The starting design is a nanobody aimed at an anti-sigma factor antagonist. Every structure and outcome here is computed rather than measured.

Target sequence: MIIRTELEPSRRVVHLVGRFDAHEAPVFRDVVHPLLTAEFTVLHIDLAQVAFVDSTALSELVRLQKAARAVNGEVILVDVSDPVRVILEITELAPLFTIEQTSAESL

Starting design: QLQLVESGGGLVQAGGSMRLSCAASGSISNAIMGWHRQAPGKQRELVAAIRGEKTPYDDSVKGRFTISRDNTKNTVYLQMNSLKVEDTAVYYCARLDDADTDYDYWGQGTQVTVSS

The predicted pose of the binder on its target:
Amino acid sequence: MIIRTELEPSRRVVHLVGRFDAHEAPVFRDVVHPLLTAEFTVLHIDLAQVAFVDSTALSELVRLQKAARAVNGEVILVDVSDPVRVILEITELAPLFTIEQTSAESL
Amino acid sequence: QLQLVESGGGLVQAGGSMRLSCAASGSISNAIMGWHRQAPGKQRELVAAIRGEKTPYDDSVKGRFTISRDNTKNTVYLQMNSLKVEDTAVYYCARLDDADTDYDYWGQGTQVTVSS
């Protein structure tokens, strides 16, 4: 999995490319979790190029959302692919996140 | 350890049908079960899942594929109708226990080849 960060004055965007699984979970945690601070409480996670997640990846997203809420922020999932939408739906995790499409974010 | 064994794959012509089976070595009645596929050069992706009576599908297979299960046989099925060449992949059965676990359980996979 490739992780690219986009640091904006008012938000941080994390672009994920490839499969997000238990093998990739430590790298995600080490790179992404530190981007959430008292000064930057909102993370946008771009999932457009992620077609596979496992239960470990889902757990990392939930942990990140919990950390964001602790600093009065949130994790926003952007451009969730259909396979990932299906797993978020069946695990009942979709309501824990704000889910947005790029057309709402393109500006 | 839970073991998952897929069967029913093979060669089929476009427009045809095929049923995949996934036999589990233990109870699946409270589990999230899914069928994933991996085409050559692509990521493995979930195409259908089942939990209780909920059966969400990837939009590319919706209306053509049906996931079901028989809890008395600990078996999950994927009925695939109106098959397309683009459905050619290795199909994997998986169990996702919950969001708090570090592991999913996977089968060995079964090849499905759709010829034109």

Residues are numbered sequentially along each chain, not by an antibody scheme. The binder uses its framework as well as its three binding loops, CDR1 to CDR3. Its Ile32, Leu46, Ala49, Arg51, Pro56 and Leu96 cover a target helix bearing Val86, Ile87, Ile90 and Thr91. Framework residues His36, Arg44 and Trp106 gather around target Phe52, while CDR3 hydrogen-bonds to target Ser55, Thr56 and Ser59 on another helix.

## Trial 1: Ala49 and Ala99

Do Ala49 to Leu in CDR2 and Ala99 to Ile in CDR3 together compromise binding?

Result: Yes, predicted binding is weaker. Ala49 rests against target Ile90, while Ala99 touches target Leu93 and hydrogen-bonds through its backbone to Ser59. The variant has no reliable pose. Either larger side chain might crowd the interface, but their effects cannot be separated.

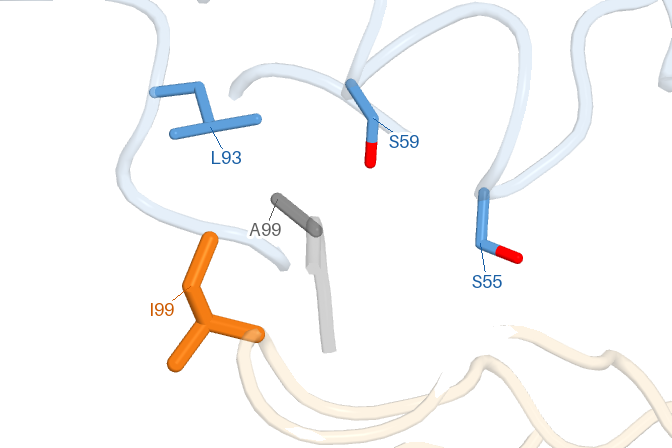
Ala99 to Ile, overlaid on the earlier pose, with the old side chain gray, the new one orange and target Ser55, Ser59 and Leu93 blue. Only one of the repeated predictions is pictured each time, with dashes for its possible hydrogen bonds; the description keeps to bonds found in a majority of the models.

## Trial 2: Pro56

If we change Pro56 to Phe in CDR2, do we lose affinity?

Result: Yes, predicted affinity falls. Proline's compact ring lies against target Val86 and Ile90. With phenylalanine the binder cannot be placed confidently, perhaps because the aromatic ring needs more room.

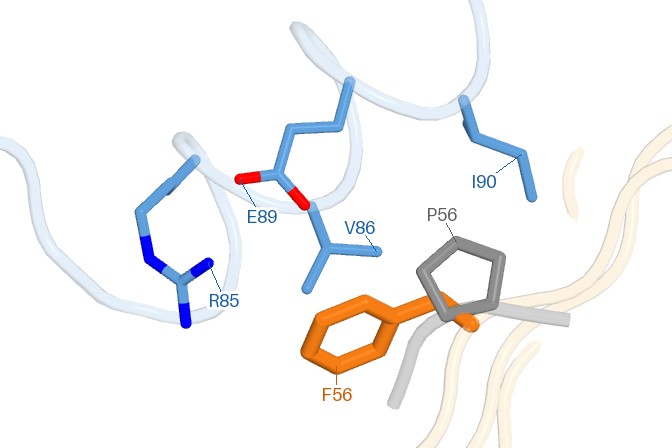
Pro56 to Phe beside target Arg85, Val86, Glu89 and Ile90.

## Trial 3: Asp98

Does Asp98 to Leu in CDR3 compromise recognition of the target?

Result: No, predicted recognition improves. Aspartate only grazes target Ser55, whereas leucine settles against Ser55, Thr91 and Leu93, plausibly burying more nonpolar surface. Binder Gln43 gains a hydrogen bond to the backbone of target Phe52, and binder Ala99 loses its bond to target Ser59. This becomes the running best.

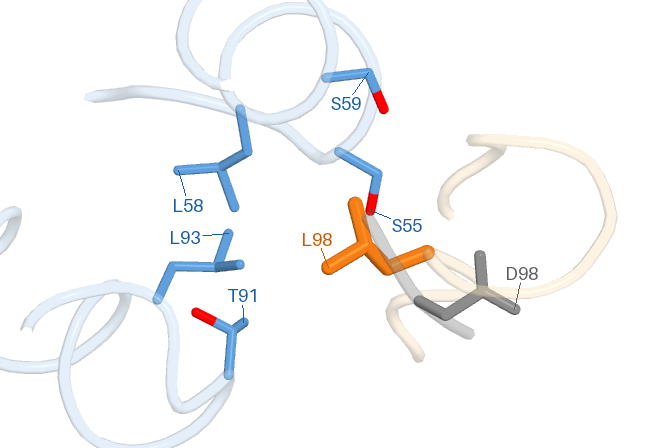
Asp98 to Leu beside target Ser55, Leu58, Ser59, Thr91 and Leu93.

## Trial 4: Tyr57

Is binding compromised by Tyr57 to Trp in CDR2?

Result: Yes, modelled binding is far weaker. Tyr57 hydrogen-bonds through its backbone to target Arg85, and the variant lacks a dependable pose. Tryptophan offers the same backbone, so this contact does not explain the loss.

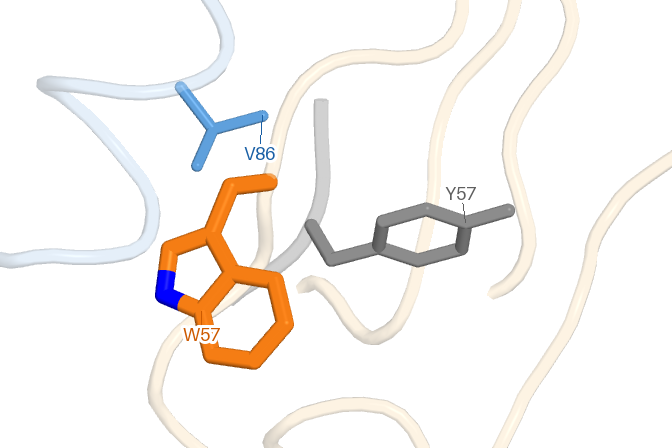
Tyr57 to Trp near target Val86.

## Trial 5: Leu96

If we change Leu96 to Ser in CDR3, does affinity drop?

Result: Yes, computed affinity drops sharply. Leucine presses against target Ile87, and with serine no convincing pose emerges. A small polar side chain probably leaves that hydrophobic spot poorly covered.

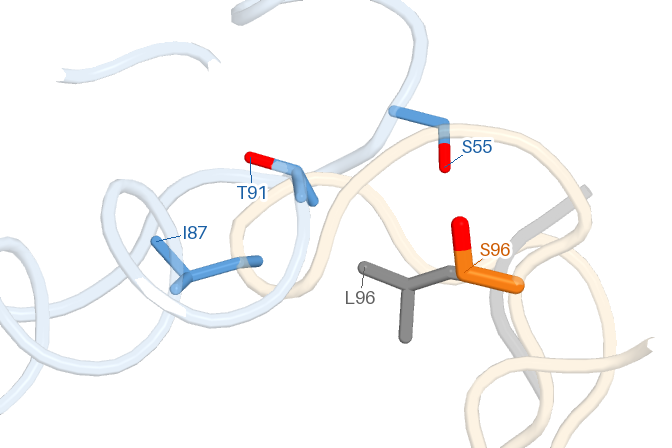
Leu96 to Ser, overlaid on the earlier pose, with target Ser55, Ile87 and Thr91.

## Trial 6: Thr101 and Tyr103

Do Thr101 to Gly and Tyr103 to His, both in CDR3, compromise recognition?

Result: No, modelled recognition improves. Position 101 has no stable target contact in either design, and 103 only brushes target Ser55 in both. Elsewhere, binder Leu98 gains packing against target Leu58, and binder Asp104 against target Ser55. The loop may settle better, though neither change can be credited alone. Both join the running best.

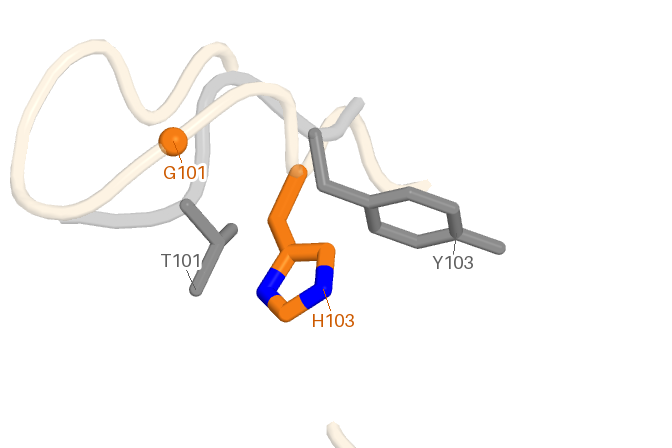
Thr101 to Gly and Tyr103 to His, with no target residue close enough to draw.

## Trial 7: Pro56

Does Pro56 to Asp compromise binding?

Result: Yes, binding is predicted to suffer greatly. Proline covers target Val86 and Ile90, while the variant's placement is uncertain. Burying a charge against these nonpolar side chains is likely to be costly.

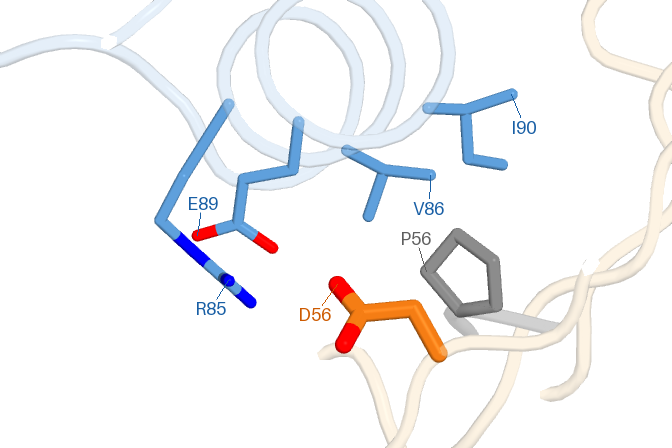
Pro56 to Asp beside target Arg85, Val86, Glu89 and Ile90.

## Trial 8: Arg51

If we change Arg51 to Leu in CDR2, do we lose affinity?

Result: Yes, predicted affinity falls steeply. Arginine lies along target Ile90, hydrogen-bonds to its backbone and forms a salt bridge with Glu92. Leucine can supply neither polar interaction, which may be why no reliable pose appears.

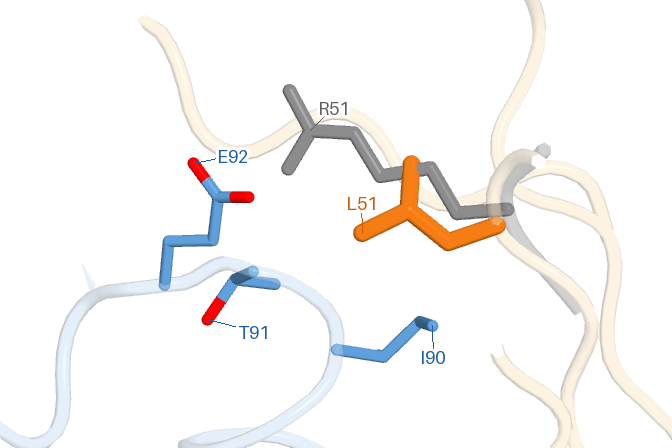
Arg51 to Leu, overlaid on the earlier pose, with target Ile90, Thr91 and Glu92.

## Trial 9: Ile32

Does Ile32 to Leu in CDR1 compromise recognition?

Result: Yes, computed recognition is much poorer. Isoleucine fits against target Ile90 and Thr91, and the leucine variant cannot be positioned with confidence. The two share size and hydrophobicity, so the branching pattern seems to matter.

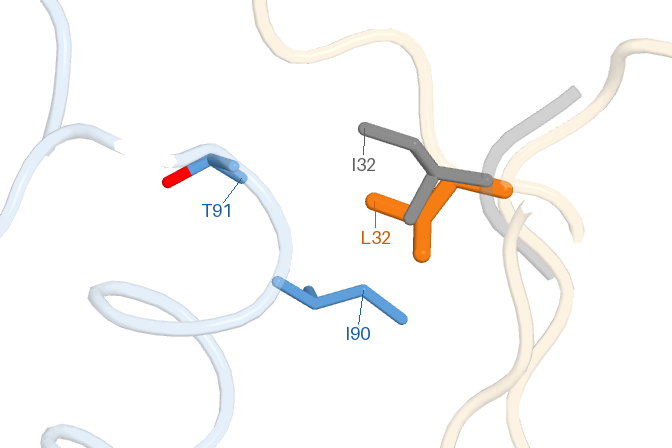
Ile32 to Leu beside target Ile90 and Thr91.

## Trial 10: Asp58

Is binding compromised by Asp58 to Ser in CDR2?

Result: No, predicted binding is about the same. Asp58 touches target Asp82, bringing like charges together, while serine only skims Asp82, Arg85 and Val86. Relief from repulsion may offset the lost packing. The running best keeps Asp58.

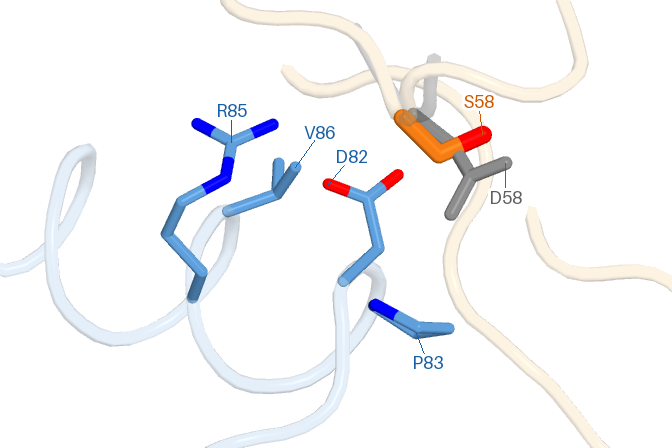
Asp58 to Ser near target Asp82, Pro83, Arg85 and Val86.

## Trial 11: Asp102

If we change Asp102 to Thr in CDR3, do we lose affinity?

Result: No, expected affinity is roughly kept. Aspartate leans on target Thr56 and hydrogen-bonds to Ser59. Threonine scarcely reaches Ser55 and Thr56, and binder Leu98 loses its contact with target Leu58. These losses do not explain the level outcome. The change is not carried forward.

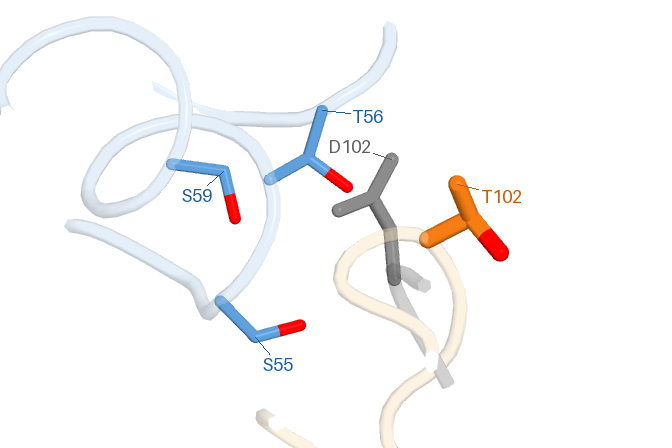
Asp102 to Thr near target Ser55, Thr56 and Ser59.

## Trial 12: Arg51

Does Arg51 to Val compromise recognition?

Result: Yes, predicted recognition is severely compromised. Valine cannot reproduce arginine's bonds to target Glu92 and the Ile90 backbone, and the pose is uncertain. Like the leucine result, this suggests that hydrophobic contact alone is insufficient here.

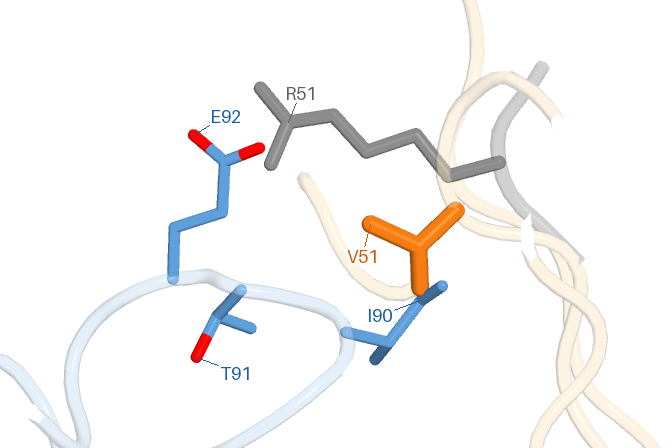
Arg51 to Val, overlaid on the earlier pose, with target Ile90, Thr91 and Glu92.

## Trial 13: Pro56

With Leu98, Gly101 and His103 now in the binder, does Pro56 to Phe compromise binding?

Result: Yes, modelled binding is far weaker. Proline still sits on target Val86 and Ile90, and phenylalanine again yields no trustworthy pose. The CDR3 changes apparently do nothing to make room in CDR2.

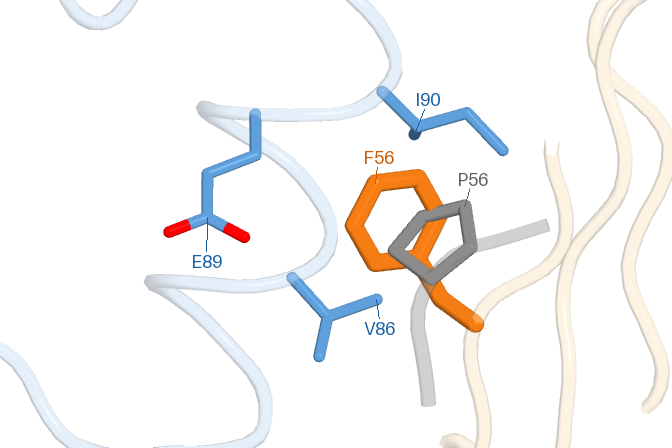
Pro56 to Phe beside target Val86, Glu89 and Ile90.

## Trial 14: Asp102

If we change Asp102 to Gly, does affinity drop?

Result: No, predicted affinity rises. Aspartate's contacts with target Thr56 and Ser59 give way to a hydrogen bond from glycine's backbone to Thr56. Binder Asp104 also gains packing against target Asp54. Having no side chain, glycine may let the loop fit the helix more closely. This becomes the running best.

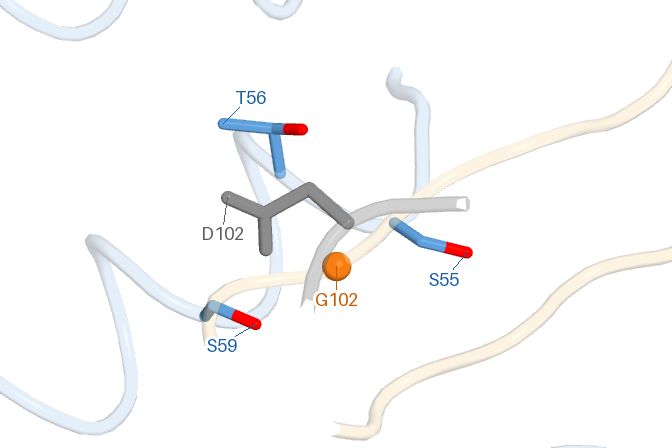
Asp102 to Gly near target Ser55, Thr56 and Ser59.

## Trial 15: Gly102

Does Gly102 to Val compromise recognition?

Result: Yes, computed recognition declines. The backbone bond to target Thr56 is replaced by a glancing touch, and binder Asp104 loses its packing against target Asp54. Valine, like aspartate and threonine, may restrict a loop shape that glycine allows. Gly102 stays.

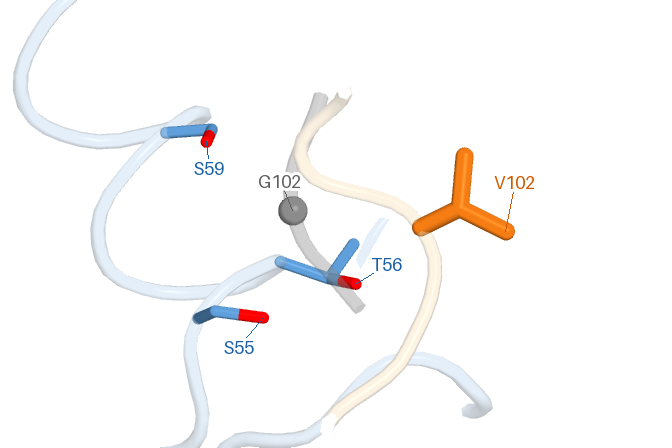
Gly102 to Val near target Ser55, Thr56 and Ser59.

## Trial 16: Asp58

Is binding compromised by Asp58 to Lys?

Result: No, predicted binding is essentially intact. Aspartate contacts target Asp82 and Pro83, whereas lysine only grazes these, Arg85 and Val86, forming no salt bridge. As with serine, reduced repulsion may balance reduced packing. The running best is unchanged.

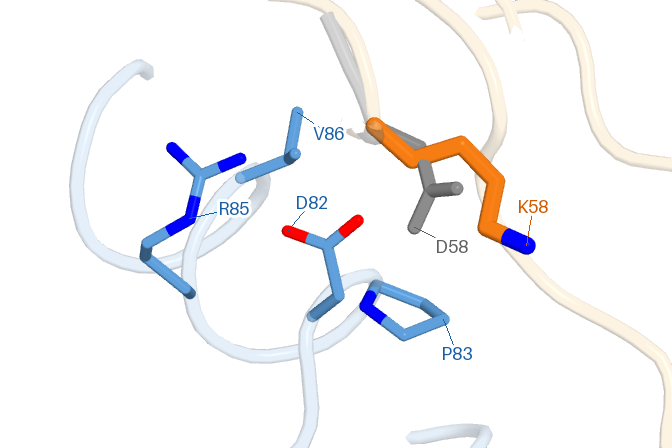
Asp58 to Lys near target Asp82, Pro83, Arg85 and Val86.

## The design and its target

The overall best comes from trial 14 and is predicted to bind far better than the start. It carries Asp98 to Leu, Thr101 to Gly, Asp102 to Gly and Tyr103 to His.

Final design: QLQLVESGGGLVQAGGSMRLSCAASGSISNAIMGWHRQAPGKQRELVAAIRGEKTPYDDSVKGRFTISRDNTKNTVYLQMNSLKVEDTAVYYCARLDLADGGHDYWGQGTQVTVSS

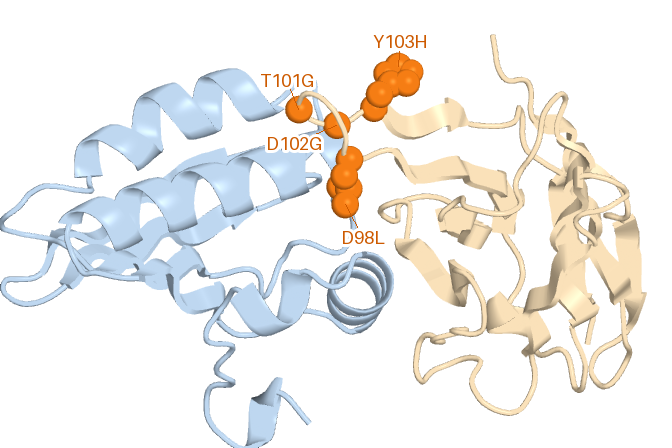
The whole final complex, with the target pale blue, the binder pale orange and side chains that differ from the start as orange spheres.

Against the target helix around Ile90, the predictions favor closely fitting nonpolar side chains at binder Ile32, Pro56 and Leu96, with the long, positive Arg51 reaching target Glu92. In CDR3 they favor hydrophobic Leu98 and a loop whose backbone can hydrogen-bond to target Ser55, Thr56 and Ser59. Gly102 is supported individually, Gly101 and His103 only as a pair. The framework contacts around target Phe52 persist, though no trial tests them, and binder position 58 accepts a negative, neutral or positive side chain.

The predictions disfavor aromatic bulk or negative charge at binder position 56, nonpolar replacements at 51, serine at 96, valine in place of Gly102, and enlarging 49 and 99 together. They also favor keeping Ile32 and Tyr57, where even similar side chains fare far worse.